# Antibody Fv mutants against an AsnC family transcriptional regulator

The target was an AsnC family transcriptional regulator from Hyphomicrobiaceae.

Target sequence: MLNLYLFIELLGAANPTAVLNEIKALDVESCDIRNVVQLADDKLVAHVDCENGAAATRVVVEDITGVEGVVQTNIIAVVEPTKD

Starting Fv, numbered sequentially along each chain: VH: EVQLLESGGGLVQPGGSLRLSCAASGFTLSDYVMSWVRQAPGKGLEWVSSIYGLFDVSYYADSVKGRFTISRDNSKNTLYLQMNSLRAEDTAVYYCARLSEPGLPPQIAIDVWGQGTTVTVSS VL: QAVLTQPASLSASPGASASLTCTLRSGFNVGYYNIYWYQQKPGSPPQYLLRYYTDSHKQQGSGVPSRFSGSKDASANAGILLISGLQSEDEADYYCMIFDRPSYVFGGGTKLTVL

Co-folded model of the target and the binder:
């Protein structure tokens, strides 16, 4: 499992709460969207757990990028979980 | 200075293969999303393929899927496009291109372009 | 699948303005796409000009004069490249582009002639 922290920029006219809730509601195979928080009027951070790098790339490129009001998405940290 | 230099173009028969190279200088290629964009003679631009650096995930235009493979060699700071089963419609100038920001930001500009290398597919 | 349509050619006089349109296919809303613009002169690779999402989310390419600007016409579902104060060196092919995940889609290009 890969733990990702994503920095998400929003359209300035977007409703950040509405976008945040839409991202939280995404049903994404091979990833769990653990949390989404608002940092600023036009900035969100998402915590996402993905099975592998391909899933991580897909959730960024295909899923989150497709949400109305999202202008840009970047991975800002990749954290490997401690071994069980 | 950031630069991209393509090579490996040439004349090839239909059904043949060719590997294009793109040498990058002035930046670490593996930090960026890299793309190939082609332009047939007298025609517009057509996106061919992109590779996303962090996990080496690649995407392809439908017209080349299954025939072309984008890859890179980080030790040589070089991007490749392996082209197999070439067709006449693959005849074009092939541009190597870089997205403007590092990481996985797909909605950003393609801001650095090479000079292109010409591929001609004919008998 | 997204398609961008540009007129094949446009002519304008030096010193005038040119308005280049990039129409997105019905079923897609231009308001939710960054519209990227590229200039290409004969024998050269394309050069990035600018992108436009909104007036608060836009970017001018490095060294691109401010007389190049972007906008959108929501009623026409189109991106617009405005070139004011036309100069002879603005004669070129102009392409619009969007990211229609996971693909990049270019318009067919407009040849701008400055007479």
């Amino acid at each position: 499992m890969l733990n990702l922290y994503l920095f998400i920029e929003l359209l300035g006219a977007a409703n950040p709460t509405a976008v945040l809730n839409e991202i939280k509601a995404l049903d994404v195979e091979s990833c769990d969207i653990r949390n989404v928080v608002q940092l600023a009027d036009d900035k969100l951070v998402a915590h996402v757990d993905c099975e592998n790098g391909a899933a991580a790339t897909r959730v960024v490129v295909e899923d989150i990028t497709g949400v109305e009001g999202v202008v840009q998405t970047n991975i800002i940290a990749v954290v490997e979980p401690t071994k069980d | 200075e950031v630069q991209l230099l393509e090579s490996g173009g040439g004349l090839v028969q239909p059904g043949g293969s060719l590997r294009l190279s793109c040498a990058a200088s002035g930046f670490t290629l593996s930090d960026y999303v890299m793309s190939w964009v082609r332009q047939a003679p007298g025609k517009g631009l057509e996106w061919v393929s992109s590779i996303y650096g962090l996990f080496d995930v690649s995407y392809y235009a439908d017209s080349v899927k299954g025939r072309f493979t984008i890859s890179r060699d980080n030790s040589k700071n070089t991007l490749y496009l392996q082209m197999n089963s070439l067709r006449a419609e693959d005849t074009a100038v092939y541009y190597c291109a870089r997205l403007s920001e590092p990481g996985l930001p797909p909605q950003i500009a393609i801001d650095v372009w090479g000079q292109g290398t010409t591929v001609t597919v004919s008998s | 699948q997204a398609v961008l349509t540009q007129p094949a050619s446009l002519s304008a006089s030096p010193g005038a303005s040119a308005s280049l349109t990039c129409t997105l296919r019905s079923g897609f809303n231009v308001g939710y796409y960054n519209i990227y613009w590229y200039q290409q002169k004969p024998g050269s690779p394309p050069q990035y000009l600018l992108r436009y999402y909104t007036d608060s989310h836009k970017q001018q390419g490095s060294g691109v004069p401010s007389r190049f600007s972007g906008s959108k016409d929501a009623s026409a579902n189109a991106g617009i490249l405005l070139i004011s104060g036309l100069q002879s060196e603005d004669e070129a092919d102009y392409y619009c582009m969007i990211f229609d995940r996971p693909s990049y889609v270019f318009g067919g290009g407009t040849k701008l002639t400055v007479l």

All structures and binding outcomes here were predicted from modelled complexes, and none was measured.

## 1. Arginine in place of VH Leu104

The mutant with arginine in place of VH Leu104 was predicted to bind far less avidly than the parent sequence. Leucine had rested against target Thr57 and Ile75, whereas arginine gave no reliable binding arrangement. A charged group probably suited this largely nonpolar patch poorly, and leucine stayed.

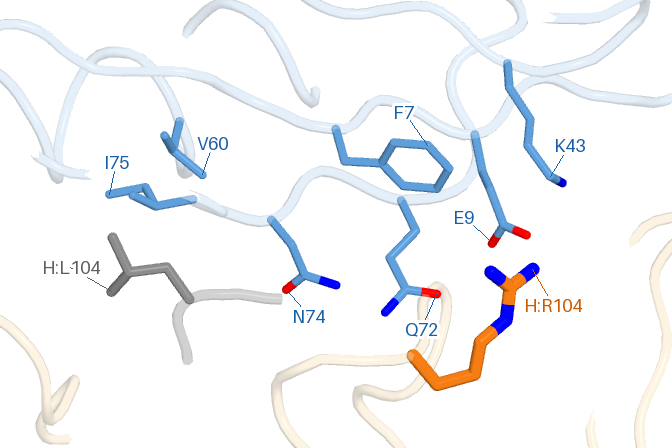
Arginine (orange) in place of VH Leu104 (gray), overlaid on the parent's pose, with target residues in blue, including Val60, Asn74 and Ile75. Throughout, dashed lines are the polar contacts of just the one model drawn; only those that persist from model to model count as bonds in the text.

## 2. Leucine in place of VL Phe99

Leucine in place of VL Phe99 made the Fv a looser binder in the prediction. The ring had covered Val61 and Thr65 on the target helix. The mutant could not be positioned with confidence, but leucine may have been too small to cover both. Phe99 was retained.

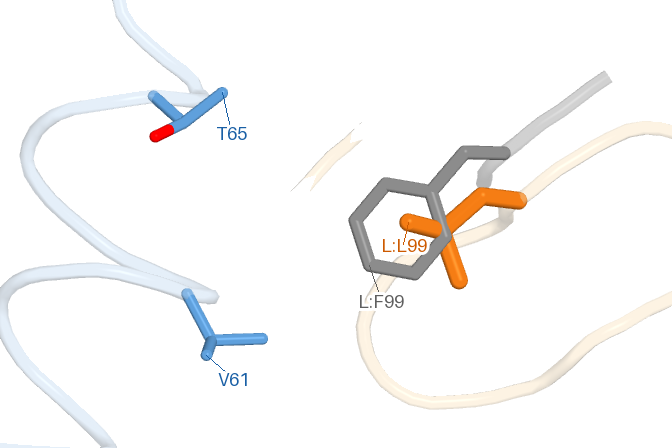
Leucine in place of VL Phe99, beside target Val61 and Thr65.

## 3. Tyrosine in place of VL Asn34

With tyrosine in place of VL Asn34, predicted binding was enhanced. Asparagine had only grazed Val71 on a target strand, while tyrosine packed against it from CDR-L1. An aromatic ring plausibly gave valine a better partner than a short polar amide did. Tyr34 entered the parent sequence.

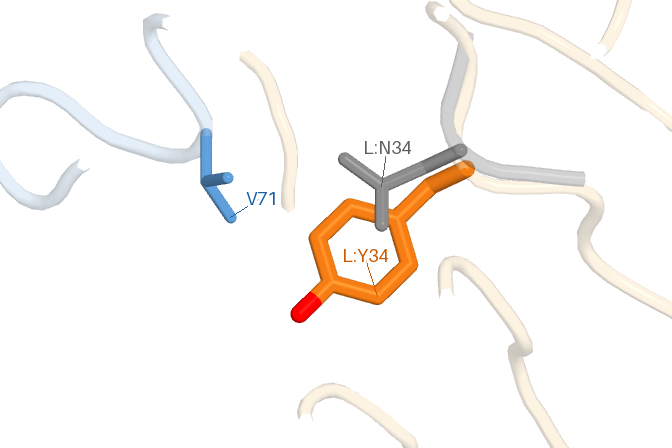
Tyrosine in place of VL Asn34, beside target Val71.

## 4. Phenylalanine in place of VL Arg101

Phenylalanine in place of VL Arg101, in CDR-L3, strongly disfavored modelled binding. Arginine had hydrogen-bonded to the backbone of target Glu62 and lain along Glu62, Thr65 and Gly66. No dependable pose emerged for the mutant. A rigid, neutral ring was presumably a poor substitute for a flexible cation beside an acidic residue, and the change was dropped.

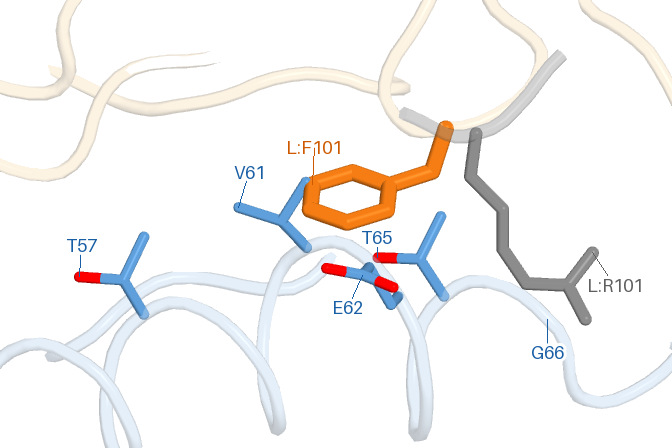
Phenylalanine in place of VL Arg101, overlaid on the parent's pose near target Glu62, Thr65 and Gly66.

## 5. Changes at VH Tyr52, VH Tyr59 and VL Tyr53

This mutant carried histidine in place of VH Tyr52, phenylalanine in place of VH Tyr59 and asparagine in place of VL Tyr53. It lost to the parent sequence on predicted affinity.

VH His52 still met target Thr57 but no longer Val61. VH Phe59 added contacts with target Thr57 and Arg58 but, lacking a hydroxyl, gave up the hydrogen bond to Glu62. VL Asn53 scarcely reached target Leu11 and Val71, which tyrosine had covered, and VH Phe55 came away from target Ala56. No single change could be blamed, and none was kept.

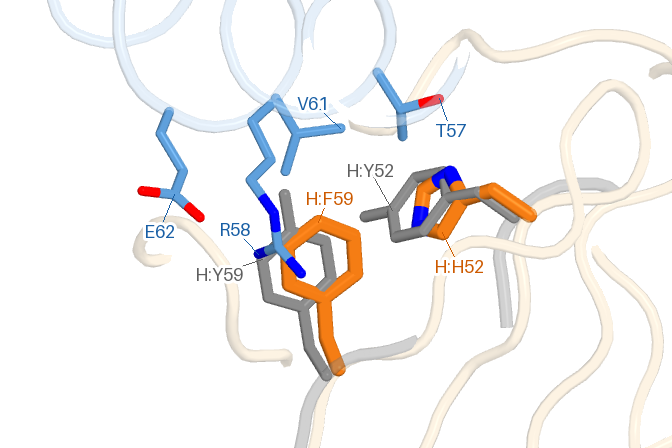
Phenylalanine in place of VH Tyr59 and histidine in place of VH Tyr52, with target Thr57, Arg58, Val61 and Glu62.

## 6. Tyrosine in place of VL His57

For computed binding, tyrosine in place of VL His57 was essentially inconsequential. Both side chains touched target Val71 and hydrogen-bonded to the Leu10 backbone. Tyrosine added packing against target Glu9 and Leu10 and a hydrogen bond to Asp42, perhaps offset by the cost of stripping water from polar groups. Histidine remained.

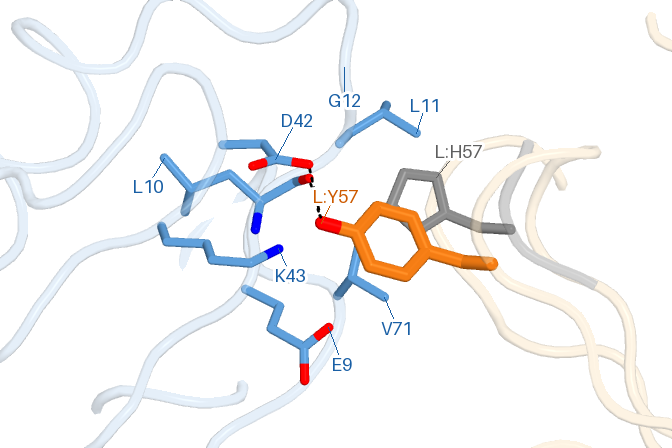
Tyrosine in place of VL His57, near target Glu9, Leu10, Asp42 and Val71.

## 7. Tryptophan in place of VL Phe99

The mutant with tryptophan in place of VL Phe99 was expected to bind less avidly than the parent sequence. The larger ring still covered target Val61 and Thr65, but contacts disappeared elsewhere: VH Phe55 with target Ala56, VH Pro106 with target Val61, and VL His57 with target Val71. Its bulk may have shifted the Fv. Together with the leucine result, this suggested a space sized for phenylalanine, which stayed.

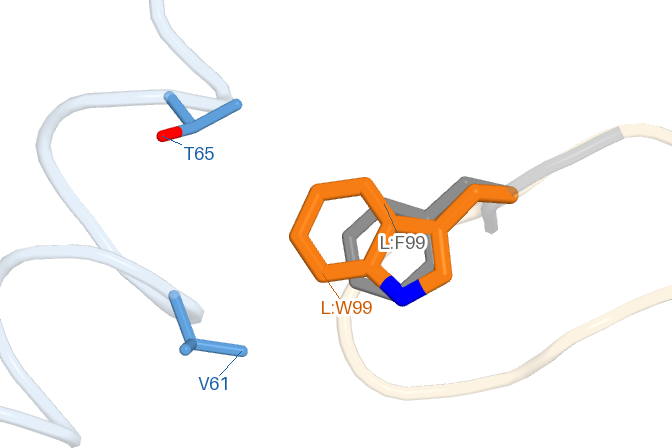
Tryptophan in place of VL Phe99, beside target Val61 and Thr65.

## 8. Phenylalanine in place of VL His57

Phenylalanine in place of VL His57 left predicted binding neither appreciably tighter nor looser. The ring kept target Val71 and picked up Glu9, but lost the hydrogen bond to the Leu10 backbone. That bond therefore looked dispensable, and the parent sequence was unchanged.

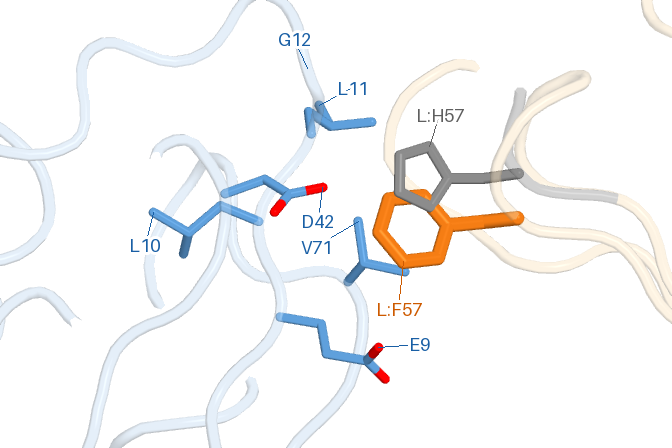
Phenylalanine in place of VL His57, near target Glu9, Leu10 and Val71.

## 9. Changes at VH Val57, VH Gln107 and VL Arg101

With threonine in place of VH Val57, isoleucine in place of VH Gln107 and asparagine in place of VL Arg101, modelled binding was sharply reduced. All three original residues had engaged the target helix: valine at Ala54 and Thr57, glutamine at Thr65, and arginine at Glu62, Thr65 and Gly66. The mutant had no trustworthy pose. Losing the positive charge may have mattered again, but the changes could not be separated, and all were discarded.

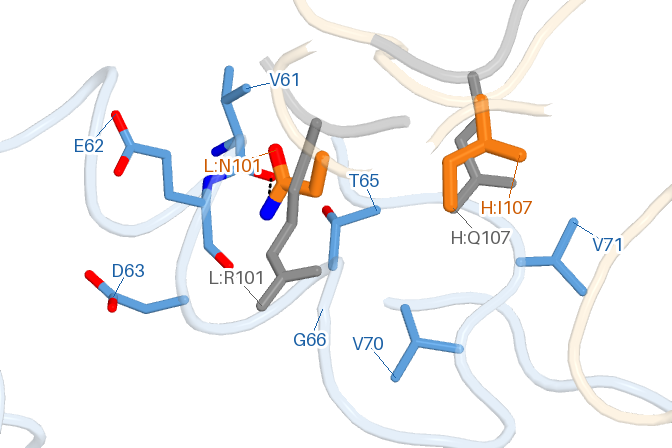
Asparagine in place of VL Arg101 and isoleucine in place of VH Gln107, near target Glu62, Thr65 and Gly66.

## 10. Threonine in place of VH Val33

Threonine in place of VH Val33, in CDR-H1, favored predicted binding. Neither residue consistently touched the target, so direct contacts did not explain the result. Elsewhere, VH Leu54 gained packing against target Ile75, and VH Pro106 against target Val60, possibly because the neighboring loops settled differently. Thr33 was carried forward.

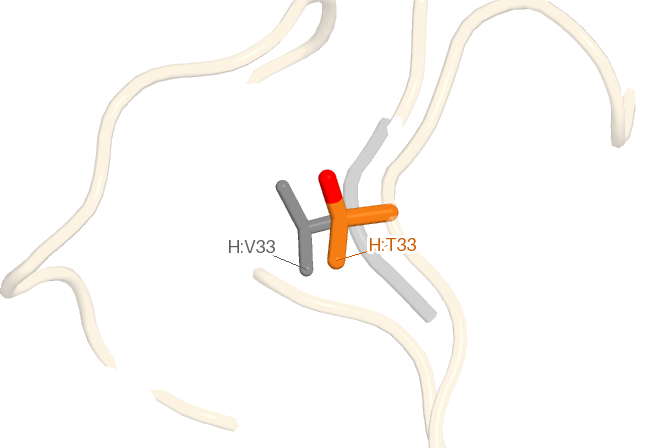
Threonine in place of VH Val33, with no target residue near enough to show.

## 11. Changes at VH Pro105, VL Tyr32 and VL Arg51

This mutant combined serine in place of VH Pro105, leucine in place of VL Tyr32 and glutamate in place of VL Arg51. It lost heavily to the parent sequence on computed affinity.

Proline had only skimmed target Gln72, Thr73 and Asn74, while serine packed against Asn74 and hydrogen-bonded to it. VL Tyr32 had contacted target Leu11 and Glu68, with a hydrogen bond to the latter, but leucine merely brushed Glu68. The charge reversal at VL framework position 51 removed a faint contact with target Gln72. The losses apparently outweighed any gain, and the set was rejected.

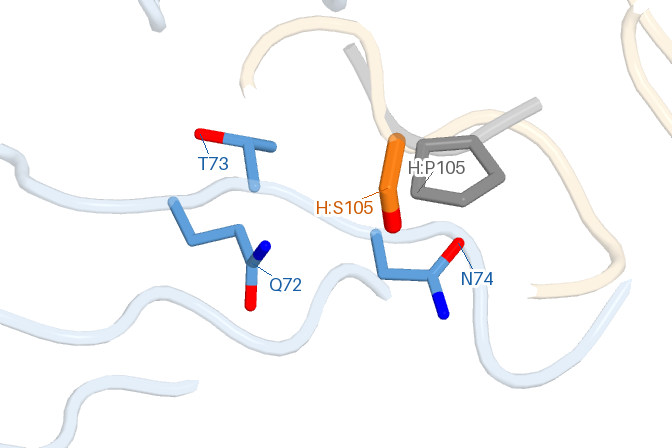
Serine in place of VH Pro105, beside target Gln72, Thr73 and Asn74.

## 12. Leucine in place of VH Phe55

For predicted binding, leucine in place of VH Phe55 was very harmful. This CDR-H2 ring had bridged the target's helix, at Gly53 and Ala56, and its strands, at Leu2 and Val78. The mutant's placement was uncertain, but hydrophobicity alone seemed insufficient without the ring's breadth. Phe55 was retained.

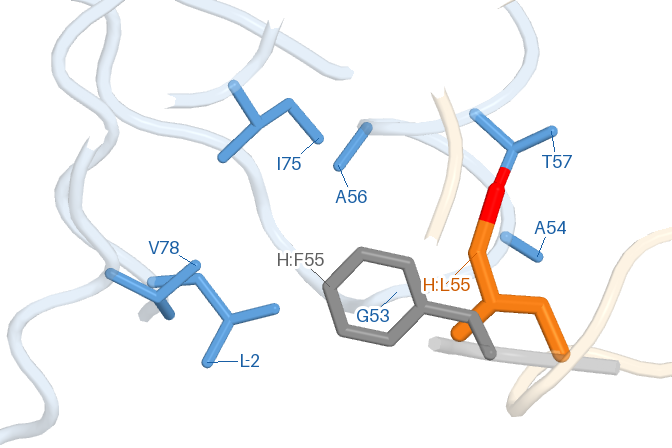
Leucine in place of VH Phe55, near target Leu2, Gly53, Ala56 and Val78.

## 13. Serine in place of VH Pro105

The mutant with only serine in place of VH Pro105 was predicted to bind more avidly than the parent sequence. Where proline had hardly engaged the target strand, serine hydrogen-bonded to the Thr73 backbone and packed against Asn74. VH Gln107 gained contact with target Gln72, although VH Pro106 lost target Val60.

Unlike proline, serine can donate hydrogen bonds, which probably suited this strand. The result also pointed to one or both VL changes as the problem in mutant 11. Ser105 joined the parent sequence.

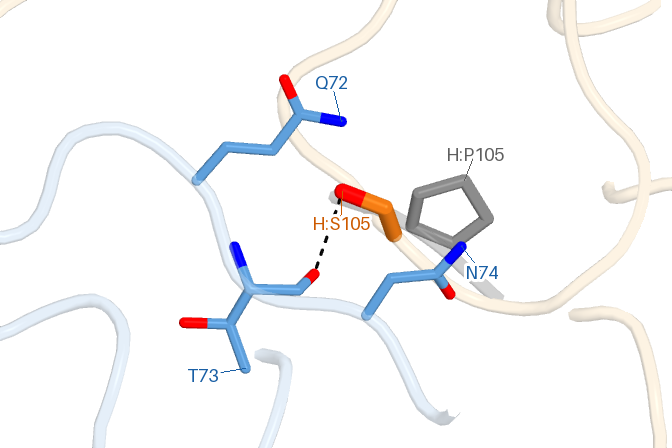
Serine in place of VH Pro105, with target Gln72, Thr73 and Asn74.

## 14. Asparagine in place of VH Tyr52

Asparagine in place of VH Tyr52 made the Fv a looser binder in the model. It traded packing against target Thr57 and Val61 for a hydrogen bond to Thr57. VH Tyr59 gained target Thr57, but VH Leu54, Phe55 and Ser105 lost packing against target Ile75, Val78 and Asn74, respectively. One polar bond apparently could not replace the ring, so tyrosine stayed.

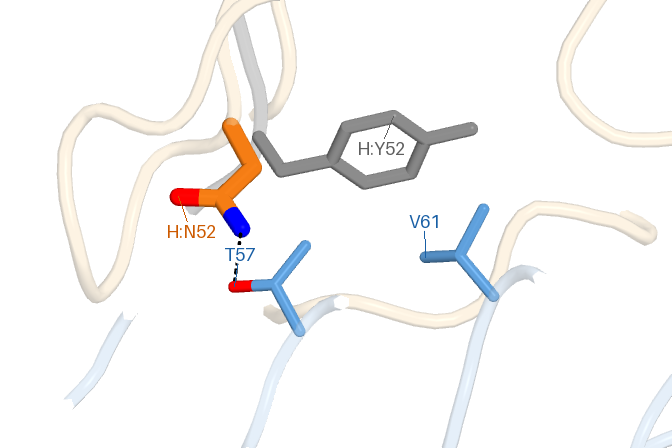
Asparagine in place of VH Tyr52, beside target Thr57 and Val61.

## 15. Changes at VL Tyr34, Tyr53 and Arg101

With tryptophan in place of VL Tyr34, phenylalanine in place of VL Tyr53 and lysine in place of VL Arg101, predicted binding was enhanced. Tryptophan kept the packing against target Val71 and added a hydrogen bond to its backbone. Phenylalanine covered target Leu11 and Val71 as tyrosine had. Lysine preserved a positive charge beside target Glu62 and Gly66, though without arginine's backbone hydrogen bond or Thr65 contact.

Elsewhere, VH Ser105 exchanged packing for a hydrogen bond at target Asn74, VL Arg51 hydrogen-bonded to target Gln72, and VL Pro102 reached target Glu62. VL His57 lost its bond to target Leu10. All three changes were kept, with the credit belonging to the set.

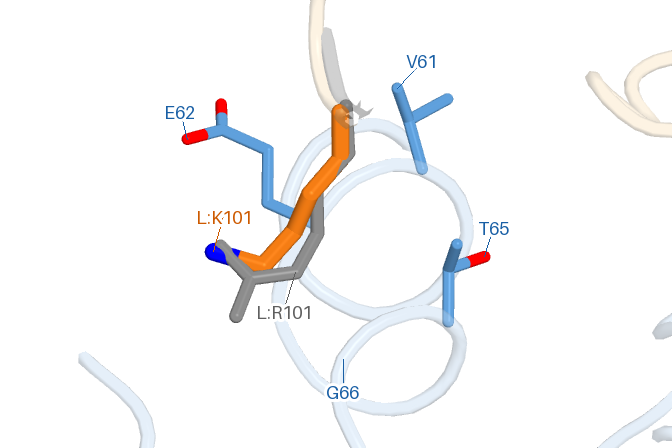
Lysine in place of VL Arg101, near target Val61, Glu62, Thr65 and Gly66.

## The resulting design and the target's preferences

Mutant 15 was the best overall, with predicted binding far better than that of the starting Fv. It carried VH Thr33 and Ser105, plus VL Trp34, Phe53 and Lys101.

Final sequence: VH: EVQLLESGGGLVQPGGSLRLSCAASGFTLSDYTMSWVRQAPGKGLEWVSSIYGLFDVSYYADSVKGRFTISRDNSKNTLYLQMNSLRAEDTAVYYCARLSEPGLSPQIAIDVWGQGTTVTVSS VL: QAVLTQPASLSASPGASASLTCTLRSGFNVGYYWIYWYQQKPGSPPQYLLRYFTDSHKQQGSGVPSRFSGSKDASANAGILLISGLQSEDEADYYCMIFDKPSYVFGGGTKLTVL

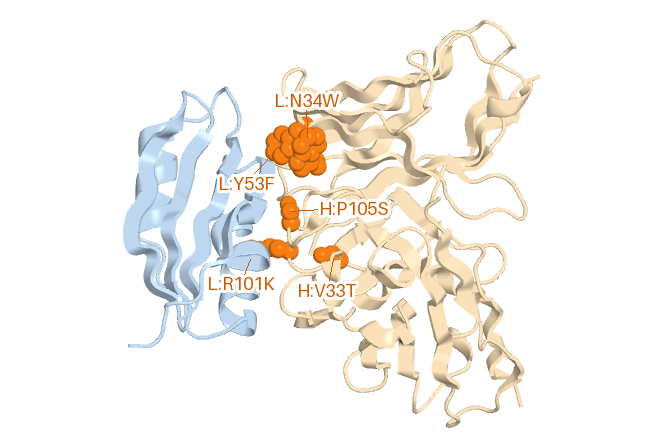
The whole final complex, with the target pale blue, the Fv pale orange and side chains differing from the start as orange spheres.

Along the target helix and adjoining strands, the predictions favored well-fitted aromatic and nonpolar side chains: VH Tyr52, Phe55 and Leu104, and VL Phe99. Near target Glu62, they favored a long, positive residue at VL 101. Around target Val71, an aromatic at VL 34 helped, while the case for rings at VL 32 and 53 rested on combined changes. Serine was preferred to proline at VH 105, facing target Thr73 and Asn74, and threonine to valine at VH 33, away from direct contact. VL 57 accepted histidine, tyrosine or phenylalanine about equally.

The predictions argued against putting arginine at VH 104, shrinking the rings at VH 52 or 55, resizing VL Phe99 in either direction, or making VL 101 neutral. They also did not reward new hydrogen bonds that came at the expense of aromatic packing.